Student: The target is a bacterial luciferase-like domain-containing protein, with this sequence: MEQLGKTTRPIGIHSPGFVATTDAEAQETLWPHYQTMFGRLGRERGWLPTTKDRYLEEIHHGSLYVGSPETVAKKIATTMRDLKIQRFDMKYSTGPVPHQALLTCIQLYGEKVIPMVHELLKA

The starting minibinder is: MSEELEKAVEEFLAEVEAEGLFDDPDGDFYEMIGVDFDGVPTVSGPVASIIDRYAEKVKDLSPEERVKFFIIAIVAALEKYAERQ

Tutor: All the structures and binding outcomes we discuss are computed predictions, and none comes from an assay.

Student: What happens with valine in place of the binder's Ile71 and isoleucine in place of Val75?

Tutor: Computed binding goes up. Both sit on the binder's third helix, facing a target helix. The shorter Val71 keeps target Gly110 but lets go of Gln107, which the longer Ile75 picks up alongside Leu103 and Ile106. Redistributing hydrophobic bulk may improve the fit, though neither swap is tested alone. This becomes the best design so far.

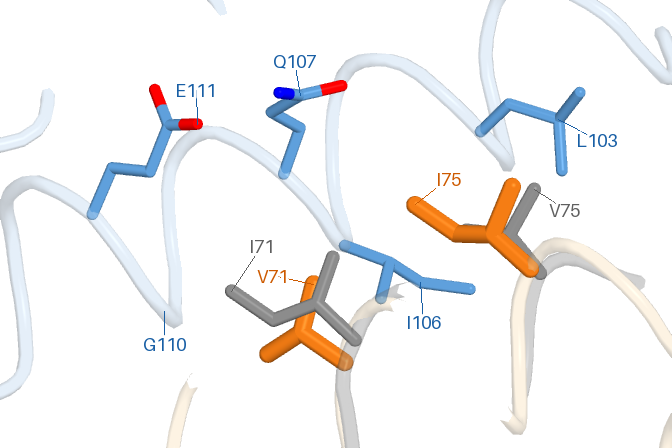
Valine replaces Ile71 and isoleucine replaces Val75 near target Leu103, Ile106, Gln107 and Gly110, with old side chains gray, new ones orange and target residues blue. Only one of the repeated predictions is pictured each time, with dashes for its possible hydrogen bonds; the text counts only contacts that most of the models share.

Student: From there, what about glutamine in place of Met32?

Tutor: That mutant ranks far worse. Met32, on the binder's first strand, lies against target His14 and Lys91. With glutamine there is no reliable bound model, so I can only infer that a polar amide substitutes poorly for methionine's flexible, nonpolar chain.

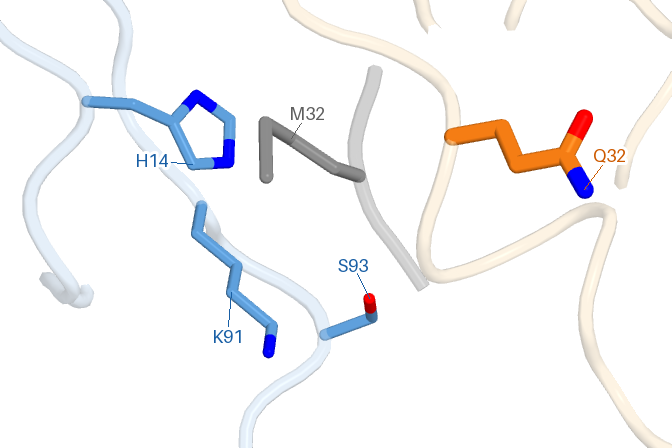
Glutamine replaces Met32 near target His14, Lys91 and Ser93.

Student: And tyrosine in place of Ile75?

Tutor: The calculation disfavors it. Isoleucine nestles against target Leu103, Ile106 and Gln107, whereas tyrosine's placement is uncertain. Its ring may be too large to fit between the helices, and Ile75 stays.

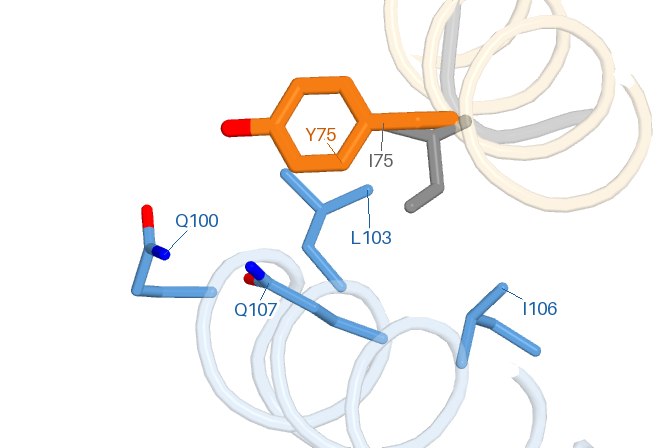
Tyrosine replaces Ile75 near target Leu103, Ile106 and Gln107.

Student: How does arginine in place of Ala82 fare?

Tutor: It is expected to enhance affinity, and we carry it forward. Both residues touch target His99 from the end of the third helix. Arginine could cover more of that ring, but no new partner appears to confirm the reason.

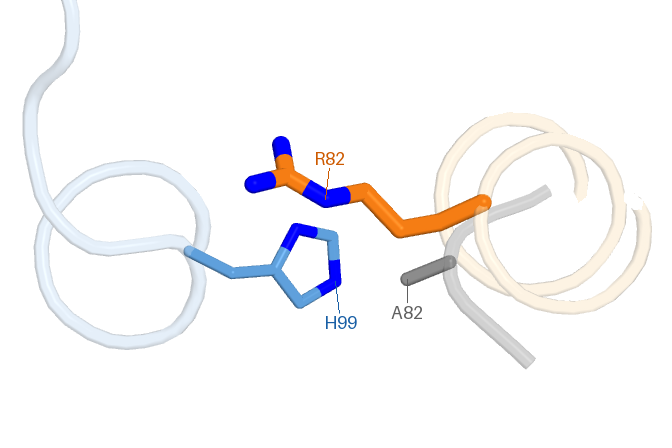
Arginine replaces Ala82 beside target His99.

Student: Next is alanine in place of Gly39.

Tutor: Computed binding goes down. Glycine, on the second strand, only grazes target Ile114 and His118. Alanine presses on His118, while binder Phe37 and Asp38 lose backbone hydrogen bonds to target Gln86 and His118, respectively. Even a methyl group seems to disturb the neighboring loop.

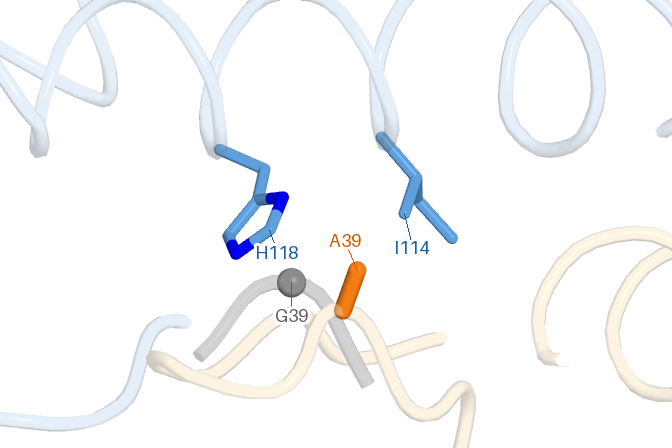
Alanine replaces Gly39 near target Ile114 and His118.

Student: What about valine in place of Glu31, with glutamate in place of Gly39?

Tutor: The pair ranks worse than the best design so far. Val31, on the first strand, makes firmer contact with target Tyr92 than glutamate does. Glu39 meets target His118, and binder Asp38 again loses its hydrogen bond there. That echoes the alanine result, although either swap could contribute.

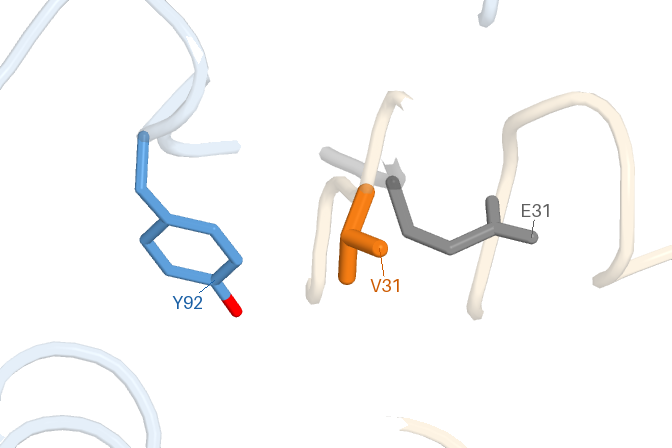
Valine replaces Glu31 beside target Tyr92.

Student: Suppose we put valine in place of Gly34 and asparagine in place of Leu78?

Tutor: Together they are expected to reduce affinity. Gly34 lightly brushes the target strand around Phe88 to Met90. Valine instead contacts Arg87, and binder Ile33 and Phe37 lose their backbone hydrogen bonds to that strand. Asn78, on the third helix, still touches target Leu103 but is a polar partner for it. Both changes are plausible causes.

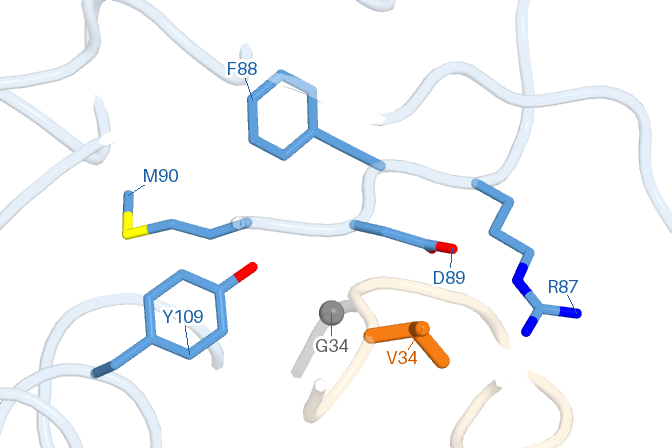
Valine replaces Gly34 near target Arg87, Phe88, Asp89 and Met90.

Student: What does isoleucine in place of Val67 do?

Tutor: It is favored by the calculation. From the third helix, valine contacts target Gly110, while isoleucine also reaches Ile114 and Pro115. The extra carbon probably fills space over this hydrophobic patch. Ile67 joins the best design so far.

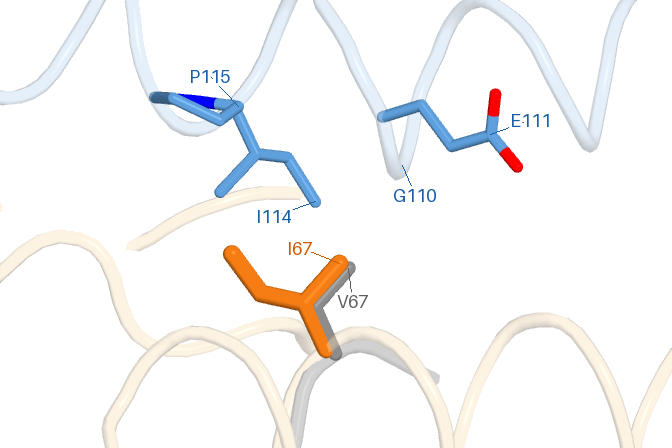
Isoleucine replaces Val67 near target Gly110, Ile114 and Pro115.

Student: And glutamate in place of Ile33?

Tutor: Computed binding drops sharply. Ile33, on the first strand, hydrogen-bonds backbone to backbone with target Met90 and rests against Tyr92, Ile106 and Tyr109. Glutamate loses that bond and keeps only glancing contacts. Burying a charge among those largely nonpolar side chains is probably too costly.

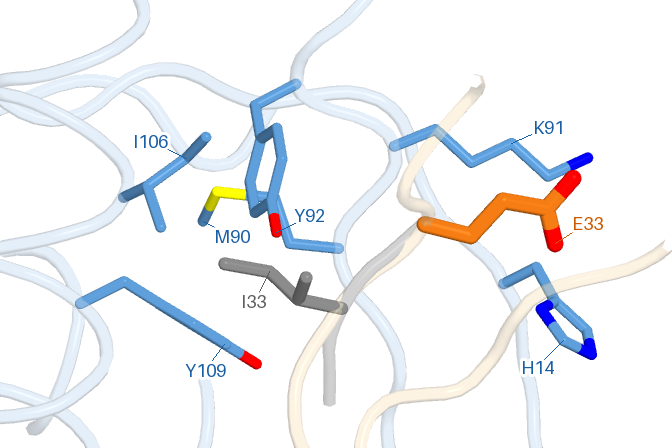
Glutamate replaces Ile33 near target Met90, Tyr92, Ile106 and Tyr109.

Student: How about valine in place of Thr42?

Tutor: This mutant ranks worse. Threonine, on the second strand, touches target Arg87 and hydrogen-bonds to Asp89. Valine has a similar shape and keeps the Arg87 contact but loses the bond, suggesting that the hydroxyl matters.

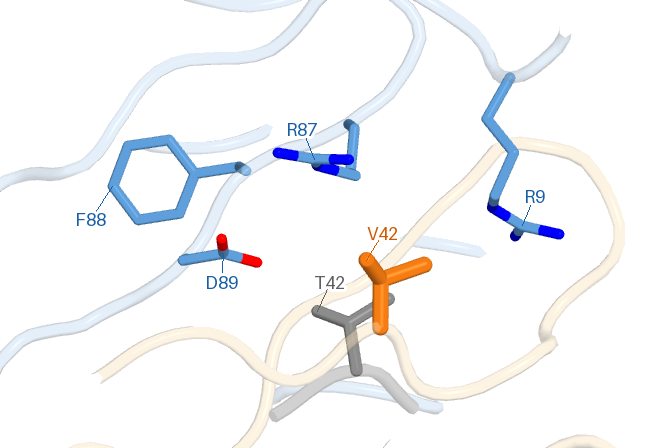
Valine replaces Thr42 near target Arg87 and Asp89.

Student: Now valine in place of Phe37?

Tutor: Computed binding goes up, so we keep it. In the loop between the strands, valine preserves phenylalanine's backbone hydrogen bond to target Gln86 and its contacts with Gln86 and Leu121. Binder Thr42 also gains a hydrogen bond to target Arg87. A smaller side chain may let the strands settle better.

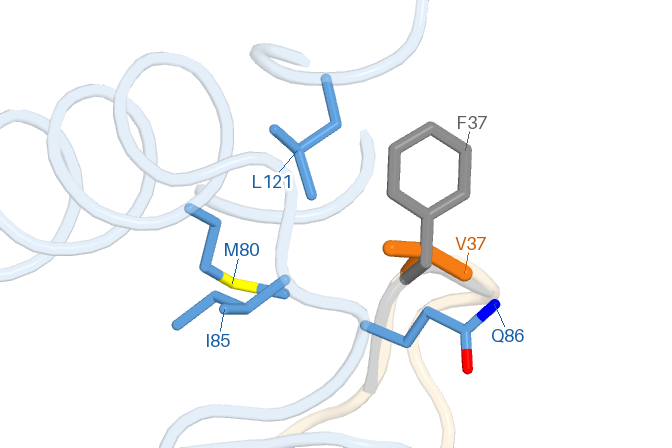
Valine replaces Phe37 near target Gln86 and Leu121.

Student: What follows from arginine in place of Glu6?

Tutor: It is disfavored by the calculation. Neither residue at this first-helix position makes lasting contact with the target, so the contacts leave the result unexplained.

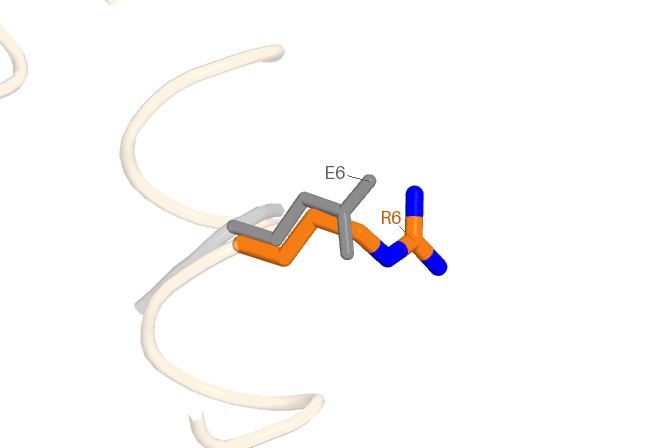
Arginine replaces Glu6, with no target residue close enough to show.

Student: And alanine in place of Glu79?

Tutor: That is expected to reduce affinity greatly. Glutamate, on the third helix, lies against target Leu103, whereas alanine merely skims His99. Binder Val37 also loses touch with target Leu121. Glutamate's reach or charge may help seat the binder.

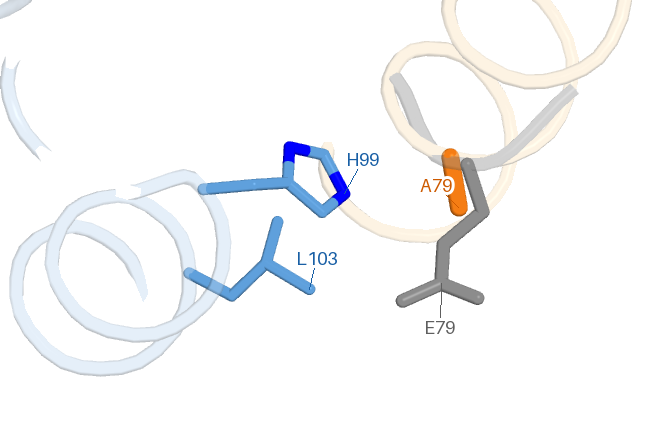
Alanine replaces Glu79 near target His99 and Leu103.

Student: What about leucine in place of Gly34?

Tutor: It ranks far worse. Leucine makes a firmer contact with target Phe88 than glycine does, but binder Met32 comes away from target Met90 and Lys91, and binder Val37 from target Leu121. As may happen with valine here, the added bulk seems to push the strand out of position.

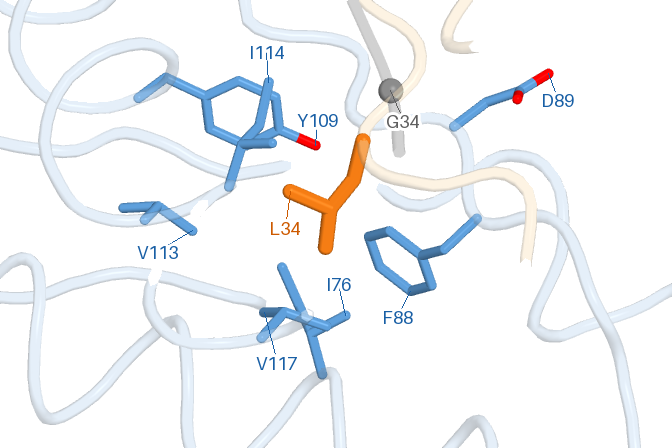
Leucine replaces Gly34 near target Phe88, Tyr109 and Ile114.

Student: How does aspartate in place of Glu31 compare?

Tutor: Computed binding goes down. In this comparison, both residues form a backbone hydrogen bond with target Tyr92. Binder Val37 loses its contact with target Leu121, but the local contacts offer no explanation. Aspartate's lower preference for strands is one possibility.

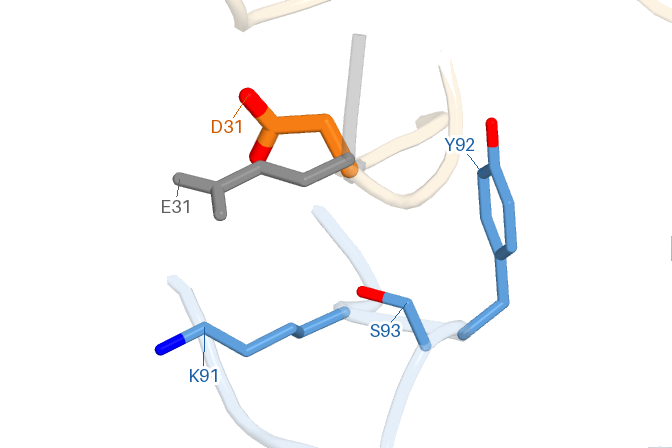
Aspartate replaces Glu31 near target Lys91, Tyr92 and Ser93.

Student: What if we put arginine in place of both Lys7 and Glu79?

Tutor: The calculation disfavors that mutant. Position 7, on the first helix, has no steady target contact either way, and Arg79 touches target Leu103 just as glutamate does. Length alone may not suffice at 79, but the swaps come together and the contacts do not settle it.

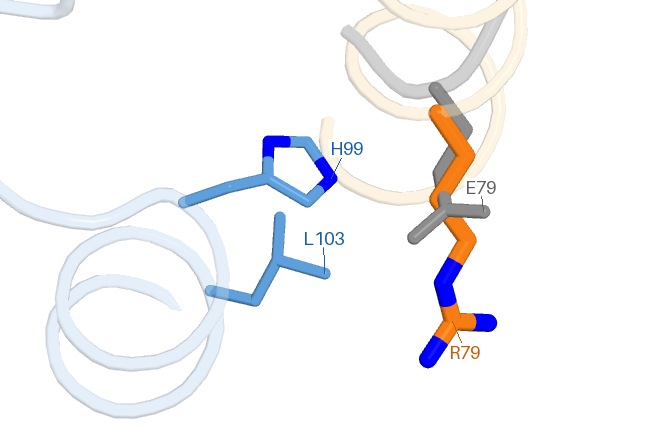
Arginine replaces Glu79 near target His99 and Leu103.

Student: And isoleucine in place of Tyr30, with glutamine in place of Pro63?

Tutor: These are expected to enhance affinity. In the loop before the first strand, tyrosine hardly meets target Tyr92, while isoleucine rests against it and adds a backbone hydrogen bond. On the third helix, proline has no steady partner, while glutamine's amide can hydrogen-bond, and Gln63 does so with target His118. Either or both may help, and both enter the best design so far.

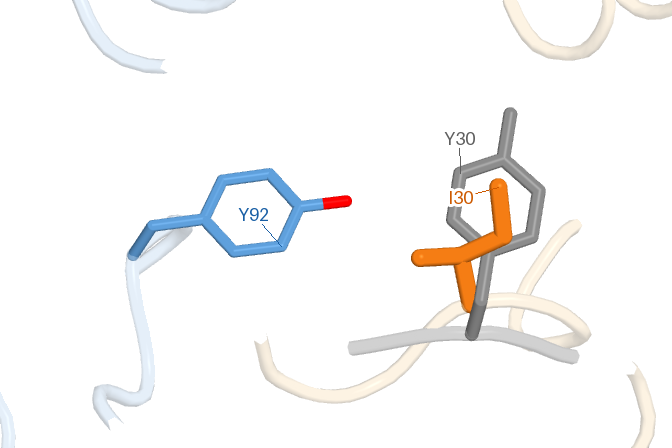
Isoleucine replaces Tyr30 beside target Tyr92.

Student: What about arginine in place of Lys7, with glutamate in place of Lys68?

Tutor: Computed binding is essentially unchanged. These positions, on the first and third helices, make no steady target contact before or after, which fits the result. We adopt neither swap.

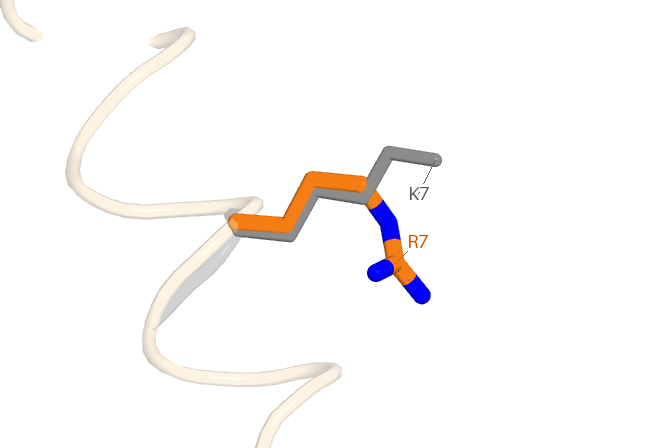
Arginine replaces Lys7, with no target residue close enough to show.

Student: Which design is best overall?

Tutor: The one carrying Ile30, Val37, Gln63, Ile67, Val71, Ile75 and Arg82. It ranks far better than the start in predicted binding, and its interface is modelled with confidence.

Its sequence is: MSEELEKAVEEFLAEVEAEGLFDDPDGDFIEMIGVDVDGVPTVSGPVASIIDRYAEKVKDLSQEERIKFFVIAIIAALEKYRERQ

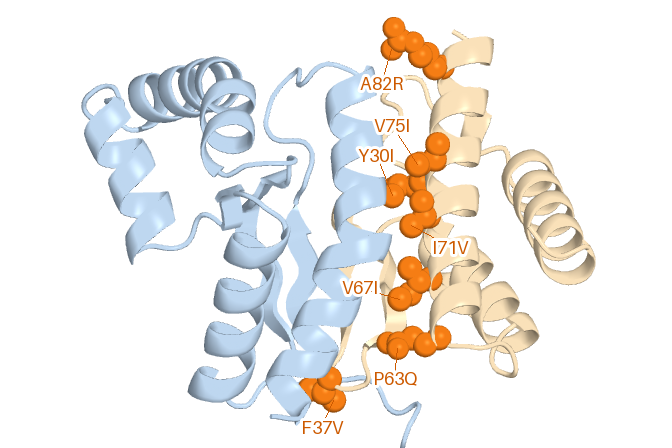
The final complex shows the target in pale blue and the binder in pale orange, with side chains that differ from the start as orange spheres.

Student: So what does this target want from a binder?

Tutor: The predictions favor a strand paired with the target's strand, through backbone hydrogen bonds from binder Ile33, Val35 and Val37 to target Met90, Phe88 and Gln86. They favor nonpolar side chains at binder positions 32, 33 and 37, glycine at 34 and 39, and a hydroxyl at 42 for target Asp89.

They also favor a helix presenting moderately sized aliphatic residues, at binder positions 67, 71 and 75, to the target surface from Leu103 to Pro115. Around the edges, the preferred design has Ile30 at target Tyr92, Gln63 at His118, Glu79 at Leu103 and Arg82 at His99.

The calculations argue most strongly against glutamine at 32, a charge at 33, bulk at 34 and trimming 79 to alanine. They also disfavor tyrosine at 75, a side chain at 39 and losing the hydroxyl at 42.